Engineer: The target is a LysR family transcriptional regulator from Lactobacillaceae: MNLRHLVFFKELARTQHMSQAAENLGISQPSLSYAIKKLEEELHVPLFEPDGRNIRLTNLGETYLKYVTVALNNLDAGDELLSQLVNPNTGHINLGERKISCVNA

The starting nanobody, numbered sequentially along its chain, is: QVQLQESGGGLVQAGGSLRLSCAGSGRTYRIKGWAWFRQAPGKEREFVSSIDRSDGDTVYRDSVKGRFTIARDNAANAVYLQMNSLKPEDTAVYYCAAKRLFSAFSYWGQGTQVTVSS

A model of the two together, with the target as the first chain:
């Protein structure tokens, strides 16, 4: 499973508009469409359905979105923690149970 | 967490050039990509160009290809948009945007006005 596809899924779920989501992600609309198709194939369920010229989440898509949101939030929190631990431009580094102030040289 | 400030906007004649700059401050290590968007009066905001912070891969809106060049300076936590052969249709407020690794573009500047006169 490709984590980028989960990011694309979350943004498409938020906008429910293919071209707007692609713009907000900084990718082409064919790349977004391909990523969603691959994700649905891997899960063996439709996450979206046609809604005129647009799309909308299915009930399964709404359910999956809850878990994708939690998963991506956890990864984002981990990235934030690592940034604080190793970035010399932060005024503070937290190493486990210790806090170390870091002065940018 | 991340603050973006655009500069370099102004008034320019058609056929002229302008260079936009955007400086990031705060937790800039979190920035994994940069973009420029624009919004003309009475129109929706539209994507102009993006650049990946790591590999420098770029995307351009078709109407600006060959005229605009996006560039980043990772050491300065900055992104630039060189705009050549400007047309009146390029008149808009230009917004700097940035993204984290696991998100769409979610950090936004205040915008800088570009006006191209005939």
């Amino acid at each position: 499973m490709n984590l980028r596809h989960l990011v694309f899924f979350k943004e498409l779920a938020r906008t429910q508009h293919m071209s707007q989501a692609a713009e907000n992600l900084g990718i082409s609309q064919p790349s977004l469409s391909y990523a969603i198709k691959k994700l649905e194939e891997e899960l063996h369920v439709p996450l979206f359905e046609p809604d005129g010229r647009n799309i909308r989440l299915t009930n399964l898509g709404e359910t999956y979105l809850k878990y994708v949101t939690v998963a991506l939030n956890n990864l984002d929190a981990g990235d934030e923690l690592l940034s604080q631990l190793v970035n010399p431009n932060t005024g503070h580094i937290n190493l486990g149970e210790r806090k170390i102030s870091c002065v940018n040289a | 967490q991340v603050q973006l400030q655009e500069s370099g906007g102004g008034l320019v004649q058609a056929g002229g050039s302008l260079r936009l700059s955007c400086a990031g401050s705060g937790r800039t290590y979190r920035i994994k990509g940069w973009a420029w968007f624009r919004q003309a009066p009475g129109k929706e905001r539209e994507f102009v160009s993006s650049i990946d912070r790591s590999d420098g891969d770029t995307v351009y809106r078709d109407s600006v290809k060959g005229r605009f060049t996006i560039a980043r300076d990772n050491a300065a936590n900055a992104v630039y948009l060189q705009m050549n052969s400007l047309k009146p249709e390029d008149t808009a407020v230009y917004y700097c945007a940035a993204k984290r690794l696991f998100s769409a573009f979610s950090y936004w500047g205040q915008g800088t006005q570009v006006t191209v006169s005939s």

How does it sit?

Analyst: Every structure and outcome here is computed from modelled complexes, not measured. The binder's CDR1 and Arg100 face an acidic helical stretch of the target, Asp76, Asp79 and Glu80, with binder Arg27 pairing with Glu80. CDR3 also reaches the target's Leu72, Leu75 and Asn24 to Gly26, while framework phenylalanines rest against its Glu23.

Engineer: Take F102Y with F105H, in CDR3. Phe102 lies against the target's Leu72 and Leu75. Phe105 covers its Leu25 and Gly26 and shares a backbone hydrogen bond with Asn24. Does the pair favour binding or disfavour it?

Analyst: It strongly disfavours predicted binding, leaving no reliable pose. Both changes add polarity at nonpolar contacts, but this mutant cannot separate them.

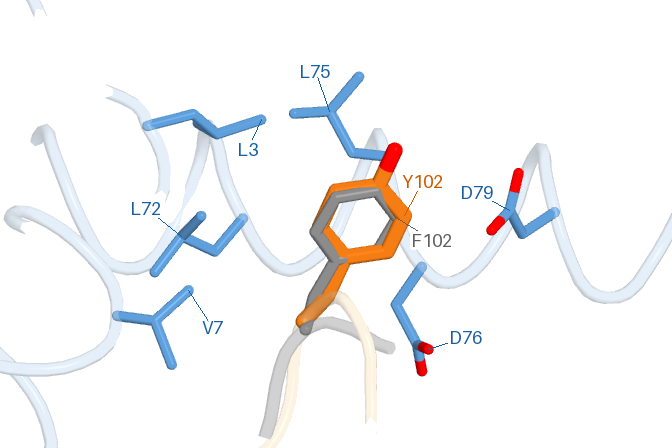
F102Y near target Leu72 and Leu75, with the old side chain gray, the new one orange and target residues blue. The close-ups each come from a single predicted structure, whose polar contacts are dashed; some don't hold up in repeat predictions, and the text doesn't count them.

Engineer: Do F102I and F105S, at those same contacts, tighten or loosen the modelled complex?

Analyst: They loosen it greatly, with no dependable placement. Removing both rings may cost too much packing.

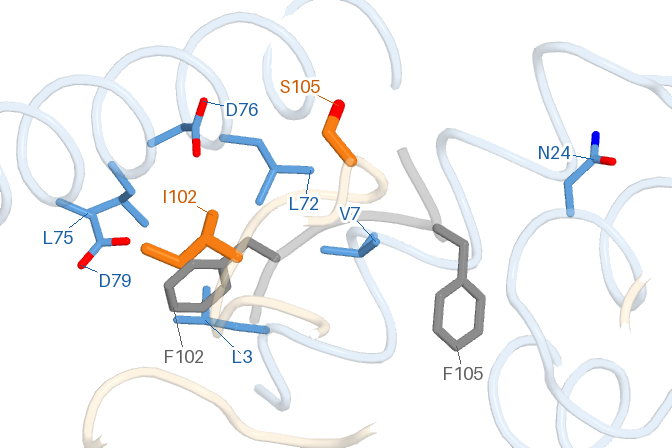
F102I and F105S with target Asn24, Leu72 and Leu75.

Engineer: True or false: F105H alone, over target Leu25 and Gly26, changes binding very little.

Analyst: False; predicted binding deteriorates sharply, and the pose is again uncertain. Histidine's polar ring seems unwelcome here, and could by itself explain the result with F102Y.

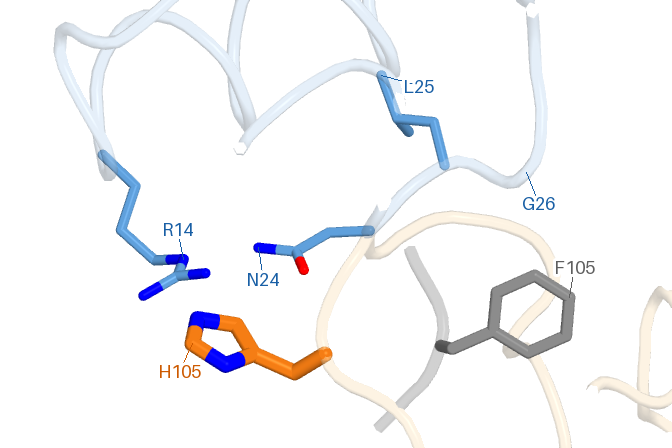
F105H laid onto the earlier pose, beside target Asn24, Leu25 and Gly26.

Engineer: The binder's Ser103 only grazes target Val7. Does S103G favour binding?

Analyst: It disfavours predicted binding. Glycine grazes Val7 too, so contacts don't explain it; CDR3 may become too flexible.

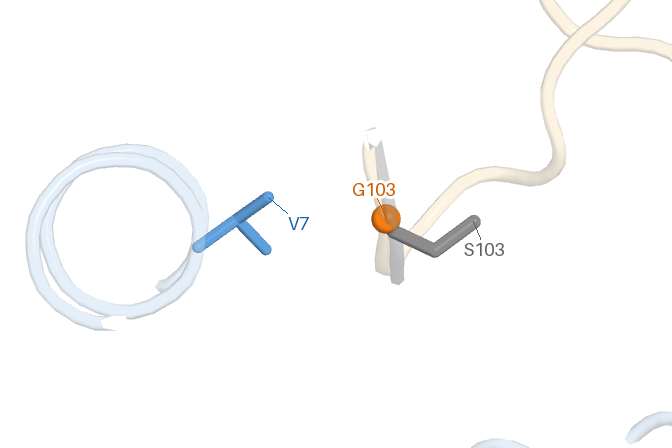
S103G beside target Val7.

Engineer: In CDR1, Arg30 forms salt bridges with target Asp76, Asp79 and Glu80. Does R30F tighten or loosen the complex?

Analyst: It loosens the modelled complex. The ring leans on Glu80 but cannot pair with acids. CDR3 gains contacts with target Leu3 and Asp76, apparently too little compensation.

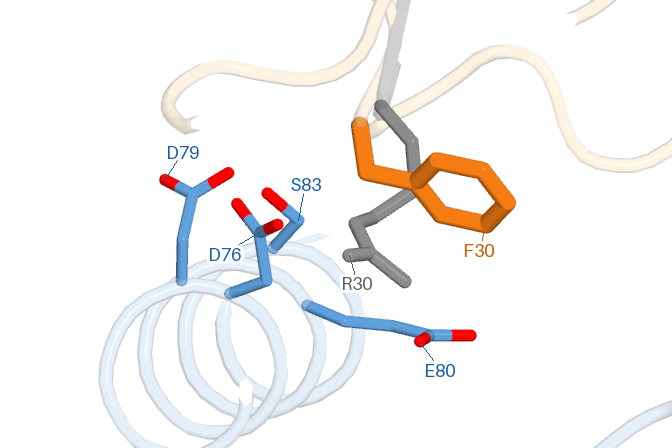
R30F with target Asp76, Asp79 and Glu80.

Engineer: The binder's Arg100 packs against target Asp76 and pairs with its charge. True or false: R100G matters very little.

Analyst: False; predicted binding deteriorates. Glycine makes no lasting target contact, and the missing salt bridge is a likely cause.

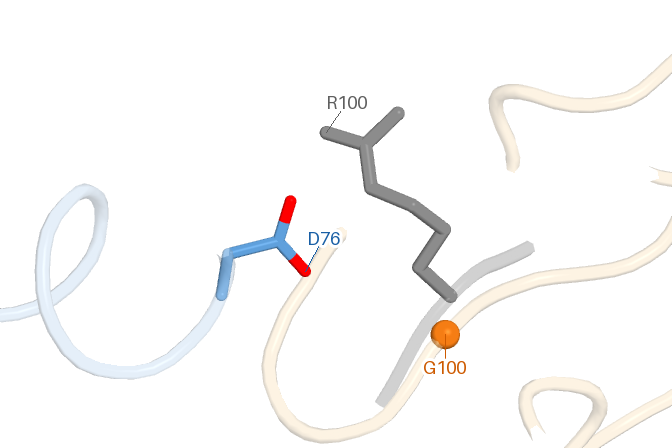
R100G beside target Asp76.

Engineer: F105M replaces the ring covering target Leu25 and Gly26. Is binding favoured or disfavoured?

Analyst: Favoured, in the prediction, and this mutant becomes the baseline. The backbone bond to Asn24 survives, though packing on Leu25 and Gly26 goes, as does binder Phe47's contact with Gly26. Contacts don't explain the gain; perhaps a flexible, nonpolar chain fits more comfortably.

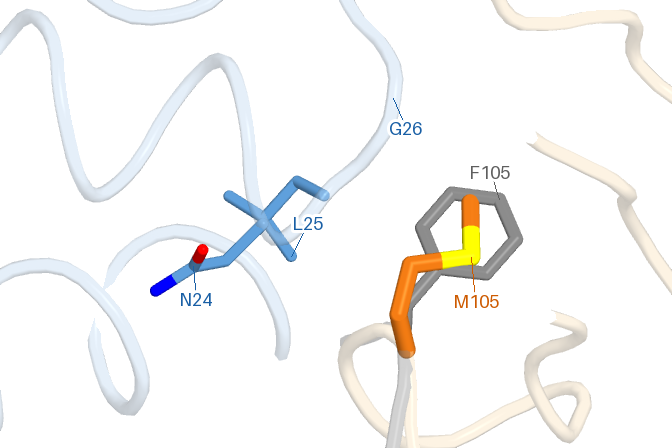
F105M with target Asn24, Leu25 and Gly26.

Engineer: Now V59A with F102E. CDR2's Val59 touches target Ile27 and Ser28, and Phe102 meets Leu72 and Leu75. Tighter or looser?

Analyst: Far looser in the model, with no trustworthy pose. Glutamate would bring negative charge among leucines and near acids, while alanine offers less packing. Either could contribute.

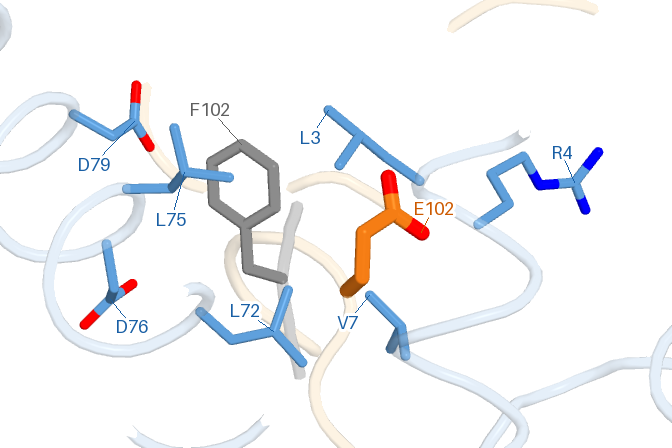
F102E laid onto the earlier pose, near target Leu72, Leu75, Asp76 and Asp79.

Engineer: True or false: F102L, against those same leucines, changes binding very little.

Analyst: False; predicted binding weakens. Leucine reaches both, plus target Val7, but the pose shifts. Hydrophobicity alone seems insufficient without a broad ring.

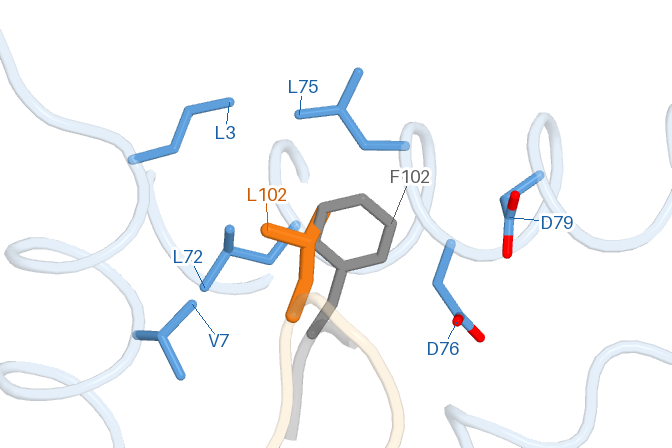
F102L with target Val7, Leu72 and Leu75.

Engineer: CDR1's Tyr29 rests on target Ser83. Does Y29R favour binding or disfavour it?

Analyst: It favours predicted binding and joins F105M in the baseline. Arginine merely brushes Ser83 and Val86, while binder Lys99 gains a hydrogen bond to the target's Leu25 backbone. Extra positive charge near the acidic helix may help, though Arg29 forms no salt bridge.

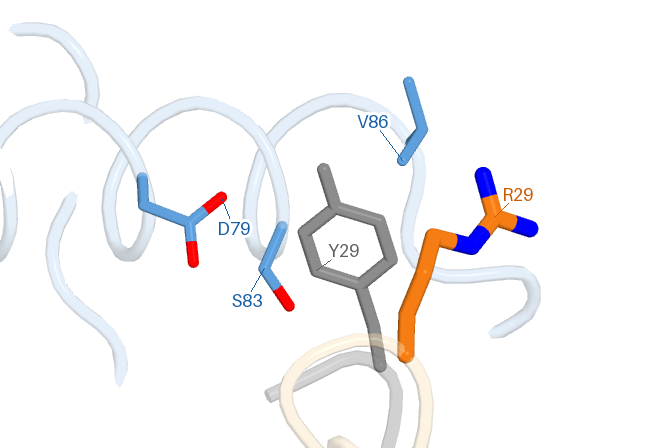
Y29R with target Asp79, Ser83 and Val86.

Engineer: Phe102 now lies against target Leu75 and Asp76. Does F102Y alone tighten or loosen the complex?

Analyst: Neither; predicted binding is about the same, so the baseline keeps phenylalanine. Tyrosine holds both contacts and adds Leu72. The ring appears to be what counts, with the hydroxyl tolerated.

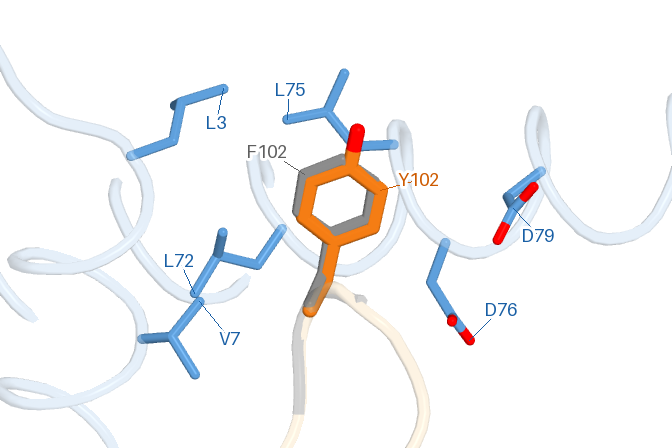
F102Y with target Leu72, Leu75 and Asp76.

Engineer: The binder's Arg30 bridges all three acids, bonds to Asp76's backbone and touches Ser83. True or false: R30K makes little difference.

Analyst: False; predicted binding falls steeply. Lysine keeps the charge but engages only Glu80. Arginine's broad guanidinium group can bond in several directions, which probably matters here. Why lysine costs more than phenylalanine did on its earlier baseline is unclear.

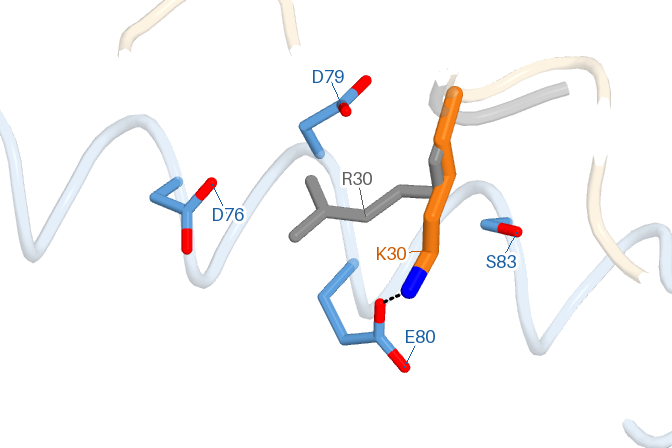
R30K with target Asp76, Asp79, Glu80 and Ser83.

Engineer: R100Y replaces the other arginine paired with target Asp76. Favoured or disfavoured?

Analyst: Strongly disfavoured, by prediction. Tyrosine scarcely reaches Asp76. Together with glycine, this suggests that bulk cannot stand in for the salt bridge.

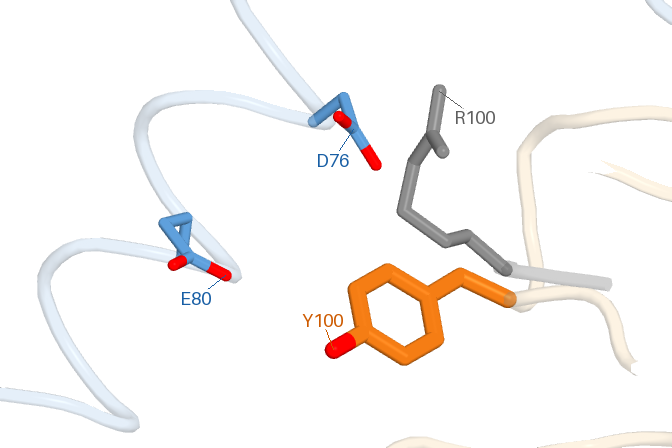
R100Y with target Asp76 and Glu80.

Engineer: Consider S50L with M105H. CDR2's Ser50 touches target Gly26 and hydrogen-bonds to its backbone; Met105 has the backbone bond to Asn24. Does the complex tighten or loosen?

Analyst: The modelled complex loosens greatly and has no convincing pose. Leucine lacks serine's hydroxyl, but histidine at 105 is already costly alone, so leucine's share is unknown.

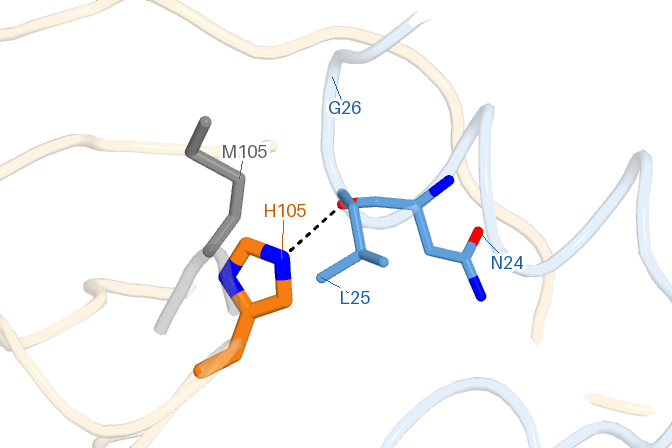
M105H with target Asn24, Leu25 and Gly26.

Engineer: True or false: S50T, at that Gly26 contact, changes binding very little.

Analyst: False; predicted binding deteriorates sharply. Threonine still touches Gly26 but loses the hydrogen bond, and binder Lys99 loses its bond to Leu25. The added methyl may keep the hydroxyl from lining up.

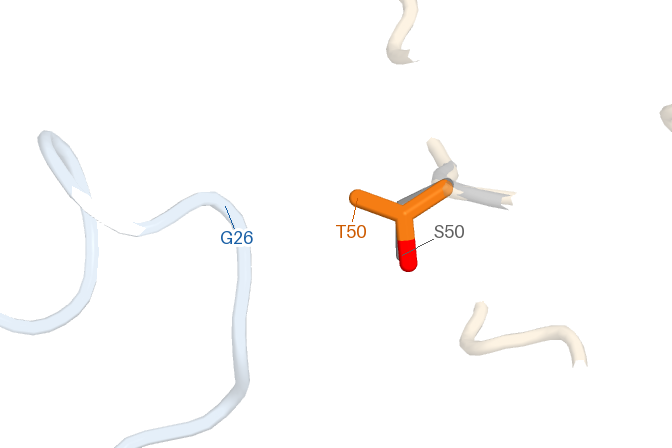
S50T beside target Gly26, with the old binder laid onto the new pose.

Engineer: In CDR3, Leu101 and Ser103 each just skim target Val7. Do L101R and S103T together favour binding or disfavour it?

Analyst: They favour predicted binding, and both enter the baseline. Arg101 forms a salt bridge with target Asp79, which Arg30 gives up, and Thr103 lightly touches Val7, Leu25 and Asp76. Phe102 gains target Leu3, Val7 and Leu72, although Lys99's bond to Leu25 goes. Shared charge pairing and fuller ring packing may explain the gain, but neither change can take the credit alone.

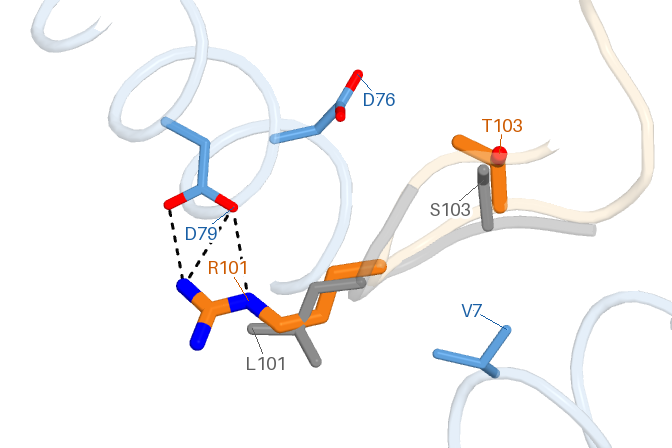
L101R and S103T with target Val7, Asp76 and Asp79.

Engineer: Which design comes out best overall?

Analyst: The one carrying Y29R, L101R, S103T and F105M: QVQLQESGGGLVQAGGSLRLSCAGSGRTRRIKGWAWFRQAPGKEREFVSSIDRSDGDTVYRDSVKGRFTIARDNAANAVYLQMNSLKPEDTAVYYCAAKRRFTAMSYWGQGTQVTVSS

It is predicted to bind far better than the start, with a confidently modelled interface.

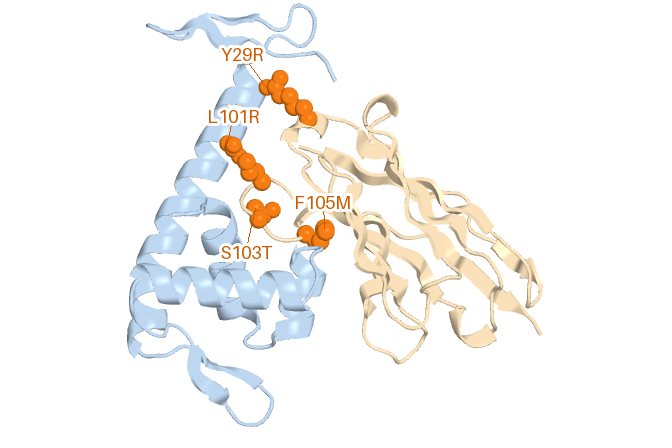
The whole final complex, target pale blue and binder pale orange, with side chains that differ from the start as orange spheres.

Engineer: So what does this target want from a binder?

Analyst: The predictions favour arginines facing its acidic helix: binder Arg30 on Asp76 and Glu80, Arg100 on Asp76, Arg101 on Asp79 and Arg27 on Glu80, with Arg29 nearby. The evidence is most direct at 30 and 100. They favour an aromatic ring at binder position 102, against the target's Leu3, Val7, Leu72 and Leu75. Along its Asn24 to Gly26 stretch, they favour backbone hydrogen bonds, with a small serine at 50 and nonpolar methionine at 105. They argue against lysine or phenylalanine at 30, glycine or tyrosine at 100, leucine at 102, glycine at 103, histidine at 105 and even one extra methyl at 50.